A surface crowded with arginines and flanked by glutamates poses a difficult chemical problem: it offers little hydrophobic area, and a binder must compensate for the water it strips from charged groups. Here such a site, on a ribosome-associated protein from Actinomycetes, was the target of an antibody Fv. All structures and outcomes were computed, and none was confirmed experimentally.

Target: MAGRIDAGDHRLSYSVGDPAPSLRPGRSGHDEPMRDVEIQDDSIRLGQFLKLADLAADGGDARELLGAGEVTVNGEPESRRGRQLVPGDVVTVGEDGVRVFAPGA

Starting Fv: VH: QVQLQQSGPRLVRPSQTLSLTCAISGDSITNLDHHWSWIRQSPSRGLEWLGRTPPRASVANKYAVSVESRITVNPDTSRNQFTLQLNSVTPEDTALYYCAREYDTEESEIGFDYWGQGTLVTVSS VL: QSALTQPASVSGSPGQSITISCTGTSSDIGLSNYVHWYQQHPDKAPKVLLYENSKRPSGVSSRFSGSKSGNTASLTISGLQAEDQADYHCQSDLRNGRIVFGGGTKLTVL

In silico complex, binder last:
Amino acid sequence: MAGRIDAGDHRLSYSVGDPAPSLRPGRSGHDEPMRDVEIQDDSIRLGQFLKLADLAADGGDARELLGAGEVTVNGEPESRRGRQLVPGDVVTVGEDGVRVFAPGA
Amino acid sequence: QVQLQQSGPRLVRPSQTLSLTCAISGDSITNLDHHWSWIRQSPSRGLEWLGRTPPRASVANKYAVSVESRITVNPDTSRNQFTLQLNSVTPEDTALYYCAREYDTEESEIGFDYWGQGTLVTVSS
Amino acid sequence: QSALTQPASVSGSPGQSITISCTGTSSDIGLSNYVHWYQQHPDKAPKVLLYENSKRPSGVSSRFSGSKSGNTASLTISGLQAEDQADYHCQSDLRNGRIVFGGGTKLTVL
Repeated sequence: MAGRIDAGDHRLSYSVGDPAPSLRPGRSGHDEPMRDVEIQDDSIRLGQFLKLADLAADGGDARELLGAGEVTVNGEPESRRGRQLVPGDVVTVGEDGVRVFAPGA
Repeated sequence: QVQLQQSGPRLVRPSQTLSLTCAISGDSITNLDHHWSWIRQSPSRGLEWLGRTPPRASVANKYAVSVESRITVNPDTSRNQFTLQLNSVTPEDTALYYCAREYDTEESEIGFDYWGQGTLVTVSS
Repeated sequence: QSALTQPASVSGSPGQSITISCTGTSSDIGLSNYVHWYQQHPDKAPKVLLYENSKRPSGVSSRFSGSKSGNTASLTISGLQAEDQADYHCQSDLRNGRIVFGGGTKLTVL
């Protein structure tokens, strides 16, 4: 999203999504297990993984998602497209979470 | 040609705030390929990374644990610059301070490919 | 936490090869941590010498090579020349997004 954070309370730490007050739960259990996405090597860069995992449509989309603070790695916001991911890492975009998987390389 | 030009006072008294500015030319502070850092150097500790601000304000800064309670890095996109504020300084904060550009894309991570000229800041009474 | 360990100084004669080590804990230098190297001449800012463990930027001589094994990264300079006399620093990009440097190595060319 364009670089201006207009929320006045967004002063620094951008580590947590804003949970709507009662999003939960009355949920009827349409929860899906986190999907695995297989990588070919021991690691992959985050920008490439977003495309591989269909979390971003293309490289430009991945750049914008990361720049907007919509991507987390292991629960922490990340903006670096070159961040290395290894098997077991969890990447989220919004509420959509994906785990990096390698079946023994 | 990318250049990082530093400015700010060279002498700061203990307990005051150290403030430095890094002005960027030949690149934009909002360029998504880059992140912007402050690094300092002293004879006793060598190079020490202090913190980074991302190209967009929607992502939080990251700071070194050793200074995270005292440091703020402020981007100013309208002036194409970023500042360091380090609060409550002591003589141990005496160092040569650099700003630097961190290059990081899905194709390569080059580390800090452009550095400012350095500002020697002395903290003493 | 972590300063990366480098020898404080290394020396060699013109034409020789030398190696500068950079050692960290497994969390500081591991499988997924890139190590970068910087050359710094007196009164100058550091300049990227090697990145991603072993890659050379355009304009850096092939006399400079790098490797990483276990928790140690190494910079090797072959065919030492007088202009190689400088300080050398290693950097590791930590998995939590923070960055650490080694203490630096002063290379003297005899």

Heavy- and light-chain residues carry the prefixes H: and L:, and target residues carry none. Numbering is sequential along each chain. Each mutant was built on, and compared with, the best design so far (the incumbent).

## Mutant 1

For H:p.Ala57Ser/L:p.Ser32Gly/L:p.Gly97Ser, the predicted binding verdict was strongly favorable, and all three replacements were carried forward. Whereas L:Gly97 had only grazed Arg80, L:Ser97 hydrogen-bonded to Glu78 and Arg83. Its hydroxyl plausibly suited this polar patch, although its contribution was not isolated. H:Ser57 and L:Gly32 made little or no contact, while L:Leu31 gained packing against Asp42 and Val86.

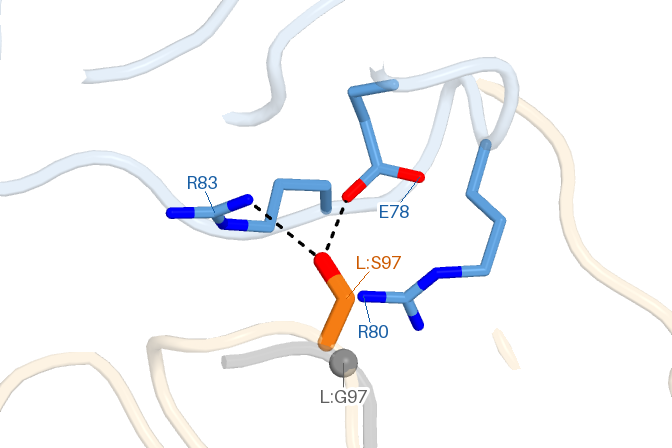
L:p.Gly97Ser with Glu78, Arg80 and Arg83, showing the old residue in gray, the new in orange and the target in blue. Dashes in these pictures mark polar contacts in a single prediction; some don't hold up in repeat predictions, and the text doesn't count them.

## Mutant 2

Placed in the incumbent, L:p.Tyr34Lys/L:p.Arg98Tyr seemed unfavorable to predicted binding. L:Tyr34 had hydrogen-bonded to Arg45 and lain against Arg45 and Gln84; lysine kept only the Gln84 contact. Neither residue at L:98 engaged the target steadily, so loss of the phenolic ring was the likelier cause.

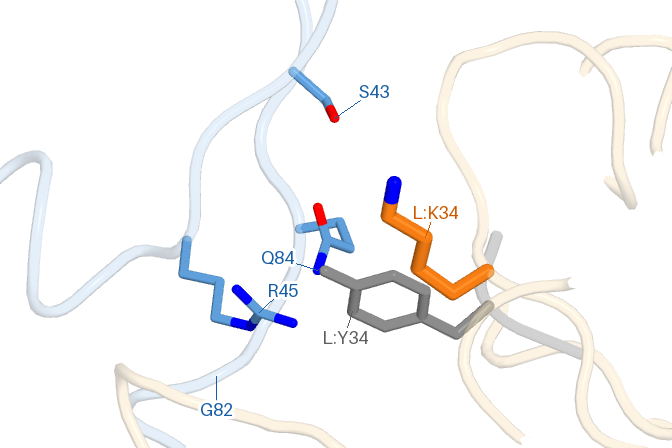
L:p.Tyr34Lys with Arg45 and Gln84.

## Mutant 3

The result for H:p.Pro54Ala/H:p.Ala60Thr/H:p.Ser108Arg was improved predicted binding, and this mutant became the incumbent. H:Ala60 had lacked steady contacts, but threonine rested against Pro77, Glu78 and Ser79 and hydrogen-bonded to Ser79. Its greater reach may have outweighed the loss of H:Ser58 contacts with Gly67 and Ala68. The other two positions remained peripheral.

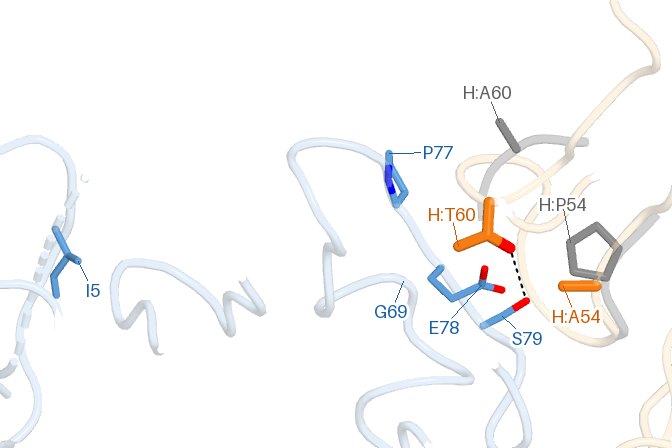
H:p.Ala60Thr/H:p.Pro54Ala with Pro77, Glu78 and Ser79.

## Mutant 4

For H:p.Asp33Phe/H:p.Glu109Asn/L:p.Ser97Gly, the computed verdict was strongly unfavorable. Salt bridges from H:Asp33 to Arg63 and Arg81, and from H:Glu109 to Arg80, disappeared along with the L:Ser97 hydrogen bonds. Phenylalanine lay against Arg81 but could not offset its charge. Any of these losses could have contributed.

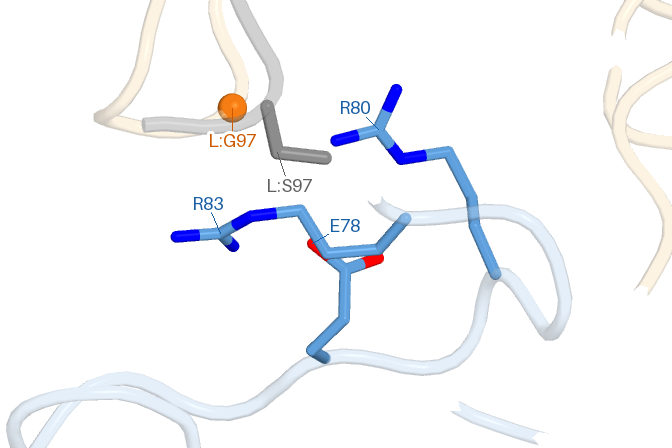
L:p.Ser97Gly with Glu78, Arg80 and Arg83.

## Mutant 5

In the incumbent, H:p.Thr105Ser/H:p.Arg108Phe/L:p.Gly32Ser appeared highly unfavorable to modelled binding, and the Fv could not be placed reliably. All three original residues had only skimmed the target, so their contacts did not explain the decline.

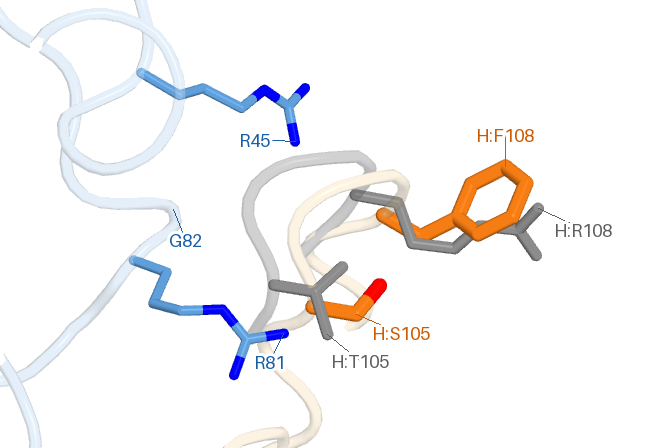
H:p.Thr105Ser/H:p.Arg108Phe superimposed on the earlier pose, with Arg45, Arg81 and Gly82.

## Mutant 6

The result for H:p.Arg56His/H:p.Glu102Gln/L:p.Leu31Tyr was much poorer predicted binding, with no dependable bound geometry. H:Arg56 had paired with Glu64 and H:Glu102 with Arg80, while L:Leu31 had touched Asp42 and Val86. Removal of the charges, added bulk, or both may have been responsible.

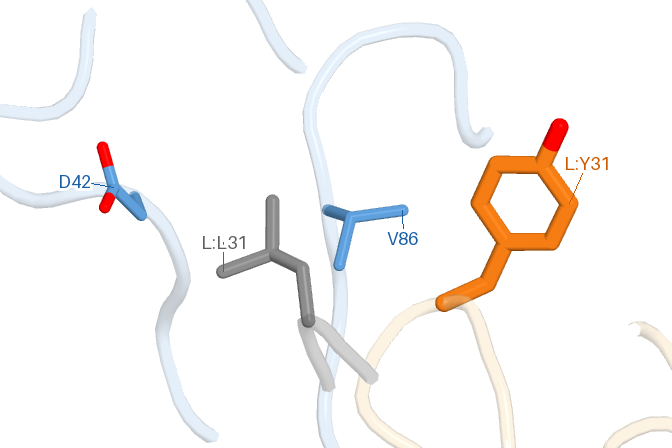
L:p.Leu31Tyr with Asp42 and Val86.

## Mutant 7

For H:p.Asp33Phe/H:p.His35Trp/L:p.Arg95Asp, the predicted verdict was strongly unfavorable, and the pose was uncertain. The carboxylate bridging Arg63 and Arg81 was removed, and tryptophan may have been too large where H:His35 had fitted against Ser79 and Arg80. L:Arg95 had contacted Arg83 and Val86; the three effects were inseparable.

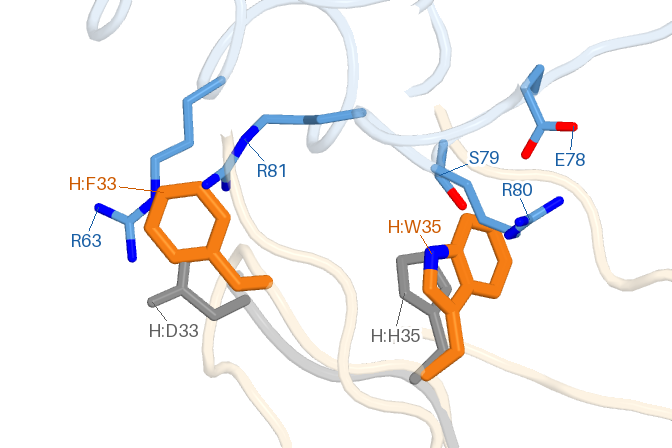
H:p.His35Trp/H:p.Asp33Phe superimposed on the earlier pose, with Arg63, Ser79, Arg80 and Arg81.

## Mutant 8

Introducing H:p.Asp33Gln/L:p.Gly32Tyr/L:p.Tyr34Asp seemed highly unfavorable to computed binding, and no credible complex emerged. Neutral glutamine could not reproduce the H:Asp33 salt bridges, and aspartate lacked the ring that had covered Arg45 and Gln84. Tyrosine at L:32 may also have crowded Gln84 and Val86.

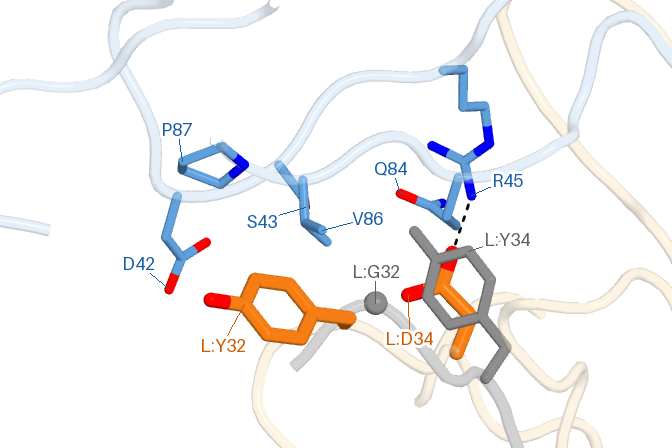
L:p.Gly32Tyr/L:p.Tyr34Asp with Arg45, Gln84 and Val86.

## Mutant 9

The result for H:p.Glu109Gln/L:p.Ile99Ser was improved predicted binding, and both replacements were retained. H:Gln109 kept the packing against Gly82 but gave up the Arg80 salt bridge, and L:99 still had no steady contact. L:Ser97 exchanged a hydrogen bond to Arg80 for one to Arg83. These contacts did not clearly explain the gain, although H:Glu102 also paired with Arg80 and may have made another carboxylate dispensable.

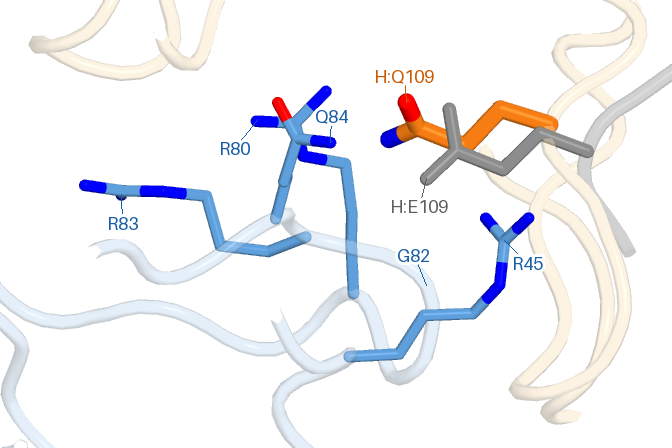
H:p.Glu109Gln with Arg80, Gly82 and Arg83.

## Mutant 10

For H:p.Thr60Ala/H:p.Gln109Arg/L:p.Gly32Ser, the modelled verdict was strongly unfavorable, and the Fv adopted a different pose. The H:Thr60 contacts with Pro77 through Ser79 vanished, as did a backbone hydrogen bond from L:Gly32 to Gln84. H:Arg109 left Gly82 and formed a salt bridge with Asp58, which evidently did not compensate.

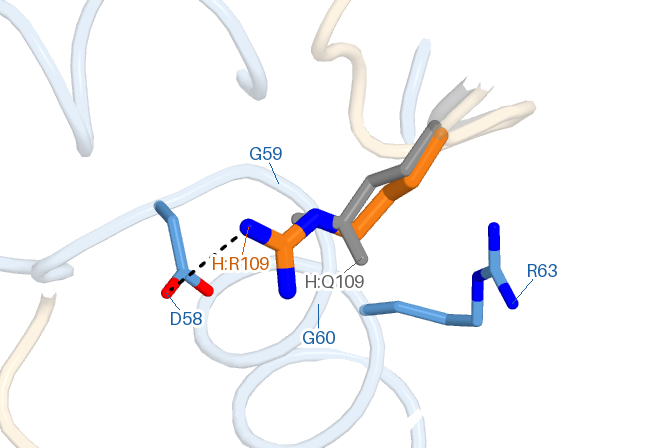
H:p.Gln109Arg with Asp58 and Gly60, the old binder superimposed on the new pose.

## Mutant 11

Placed in the incumbent, H:p.Ser57Tyr/H:p.Glu106Tyr appeared unfavorable to predicted binding. Both rings found surface to cover, H:Tyr57 at Gly67 and Ala68, and H:Tyr106 at Gly47, Lys51, Gly59 and Arg81. However, the H:Glu106 salt bridge to Lys51 and backbone hydrogen bond to Gln48 were lost, suggesting that aromatic packing was a poor exchange for polar pairing.

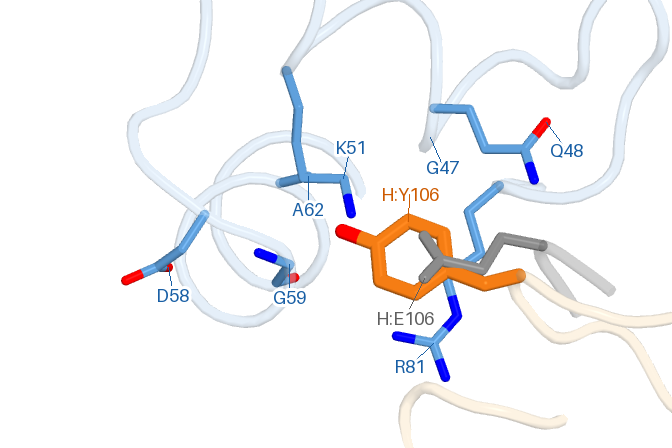
H:p.Glu106Tyr with Gly47, Gln48, Lys51 and Arg81.

## Mutant 12

The result for H:p.Leu32Thr/H:p.Thr105Asp/L:p.Gly32Glu was much poorer computed binding. The pose shifted, the H:32 contact with Arg63 faded, and backbone hydrogen bonds from H:105 to Gly82 and from L:32 to Gln84 broke. H:Thr60 also lost contacts. Neither new carboxylate formed a salt bridge, suggesting that negative charge needed precise placement even on this basic surface.

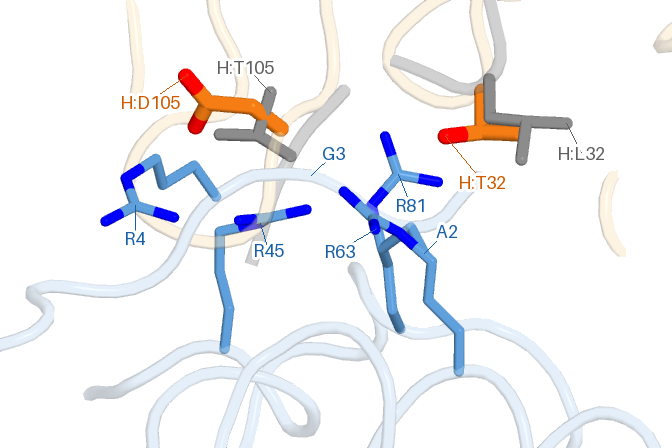
H:p.Thr105Asp/H:p.Leu32Thr with Arg45, Arg63 and Arg81, the old binder superimposed on the new pose.

## Mutant 13

For H:p.Asp33Trp/H:p.Thr105Ile/L:p.Arg95Tyr, the predicted verdict was strongly unfavorable, and the orientation was unresolved. Aromatic residues could replace neither the H:Asp33 salt bridges nor that between L:Arg95 and Asp89, a plausible cause. Whether isoleucine disturbed the backbone bond to Gly82 remained unknown.

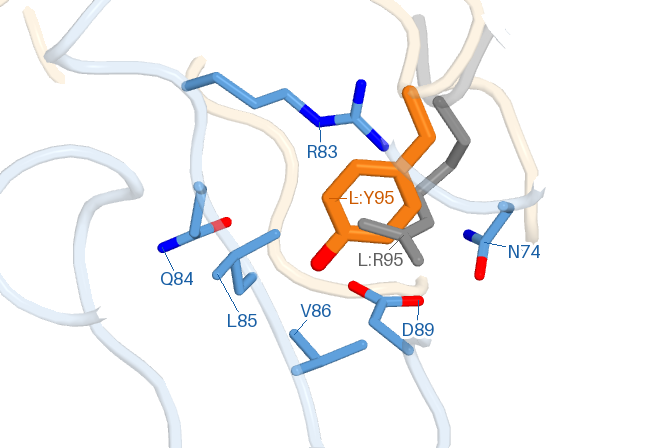
L:p.Arg95Tyr superimposed on the earlier pose, with Arg83 and Asp89.

## Mutant 14

Introducing H:p.Asp33Gln/H:p.Asp104Gln seemed unfavorable to modelled binding. H:Gln104 preserved the aspartate's packing and its hydrogen bonds to the Arg81 and Gly82 backbone. H:Gln33, by contrast, lost both salt bridges and merely brushed Arg81, making it the likelier cause. The pairing of L:Asp93 with Arg80 also lapsed.

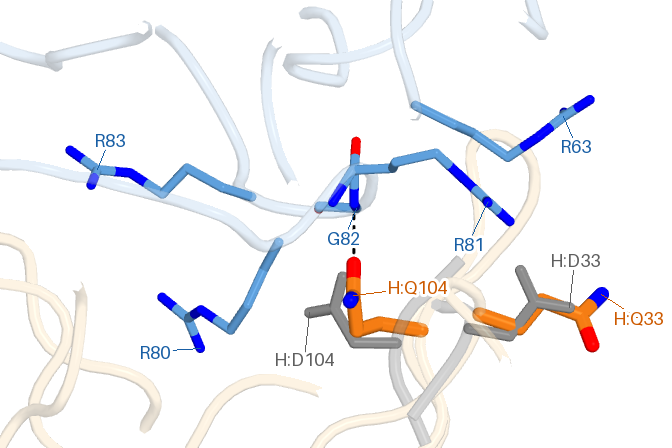
H:p.Asp104Gln/H:p.Asp33Gln with Arg63, Arg80, Arg81 and Gly82.

## Mutant 15

The result for H:p.His35Val/H:p.Glu106Tyr/L:p.Tyr34Asn was much poorer predicted binding. Valine still touched Arg80 but lost the hydrogen bond to Ser79. H:Tyr106 traded the Lys51 salt bridge for a bond to the Gly59 backbone, and the short L:Asn34 no longer reached Arg45. The losses probably accumulated.

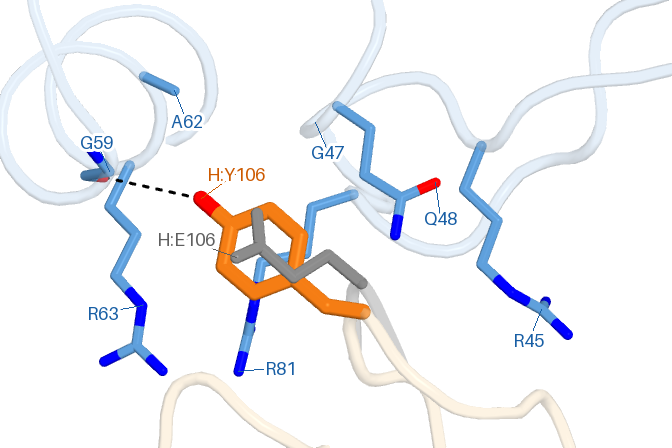
H:p.Glu106Tyr with Gly47, Gln48, Gly59 and Arg81.

## Mutant 16

For H:p.Thr60Leu/L:p.Leu94Asp/L:p.Ser99Ile, the computed verdict was essentially neutral, and the incumbent stood. Leucine lost the hydrogen bond to Ser79 but still covered Pro77 through Ser79 and reached Gly69, suggesting that packing could substitute for the hydroxyl. Neither light-chain position engaged the target steadily.

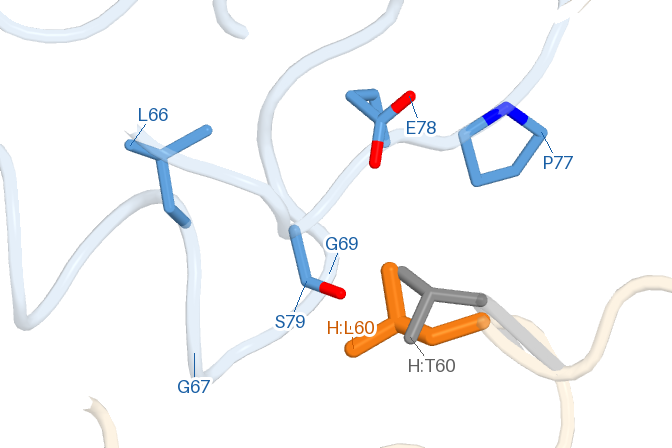
H:p.Thr60Leu with Gly69, Pro77, Glu78 and Ser79.

## Final design and site preferences

Mutant 9, which also carried the replacements of mutants 1 and 3, was the best design, with predicted binding far better than that of the starting Fv and a confidently modelled interface.

Final Fv: VH: QVQLQQSGPRLVRPSQTLSLTCAISGDSITNLDHHWSWIRQSPSRGLEWLGRTAPRSSVTNKYAVSVESRITVNPDTSRNQFTLQLNSVTPEDTALYYCAREYDTEERQIGFDYWGQGTLVTVSS VL: QSALTQPASVSGSPGQSITISCTGTSSDIGLGNYVHWYQQHPDKAPKVLLYENSKRPSGVSSRFSGSKSGNTASLTISGLQAEDQADYHCQSDLRNSRSVFGGGTKLTVL

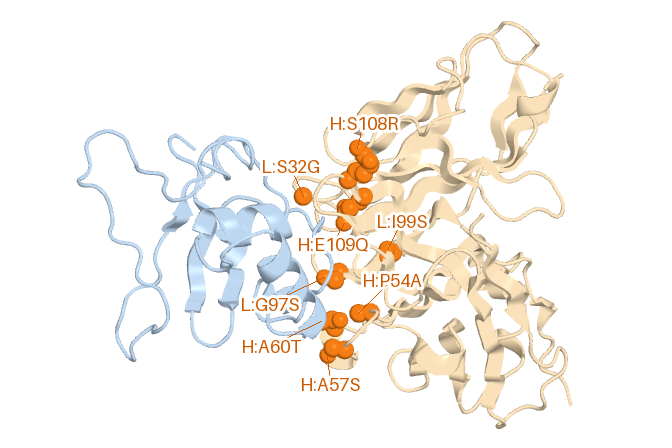
The final complex, with the target in pale blue, the binder in pale orange and side chains differing from the start as orange spheres.

The predictions favored carboxylates placed against particular basic residues: H:Asp33 at Arg63 and Arg81, H:Glu106 at Lys51, and H:Glu102 at Arg80. L:Asp93 and L:Glu52, never varied, paired with Arg80 and Arg45, respectively, while H:Arg56 and L:Arg95 met the flanking Glu64 and Asp89. Hydrogen-bonding side chains were preferred at H:His35, L:Tyr34 and L:Ser97, and the best design kept H:Thr105 and L:Gly32 for backbone contacts with Gly82 and Gln84. Threonine or leucine supplied packing at H:60, and neutral glutamine sufficed at H:109.

The predictions disfavored exchanging salt bridges at H:33 or H:106 for neutral or aromatic residues, removing the L:Tyr34 ring, enlarging L:Gly32, and adding acids without a partner. Because every mutant combined replacements, these preferences for individual positions remained inferences.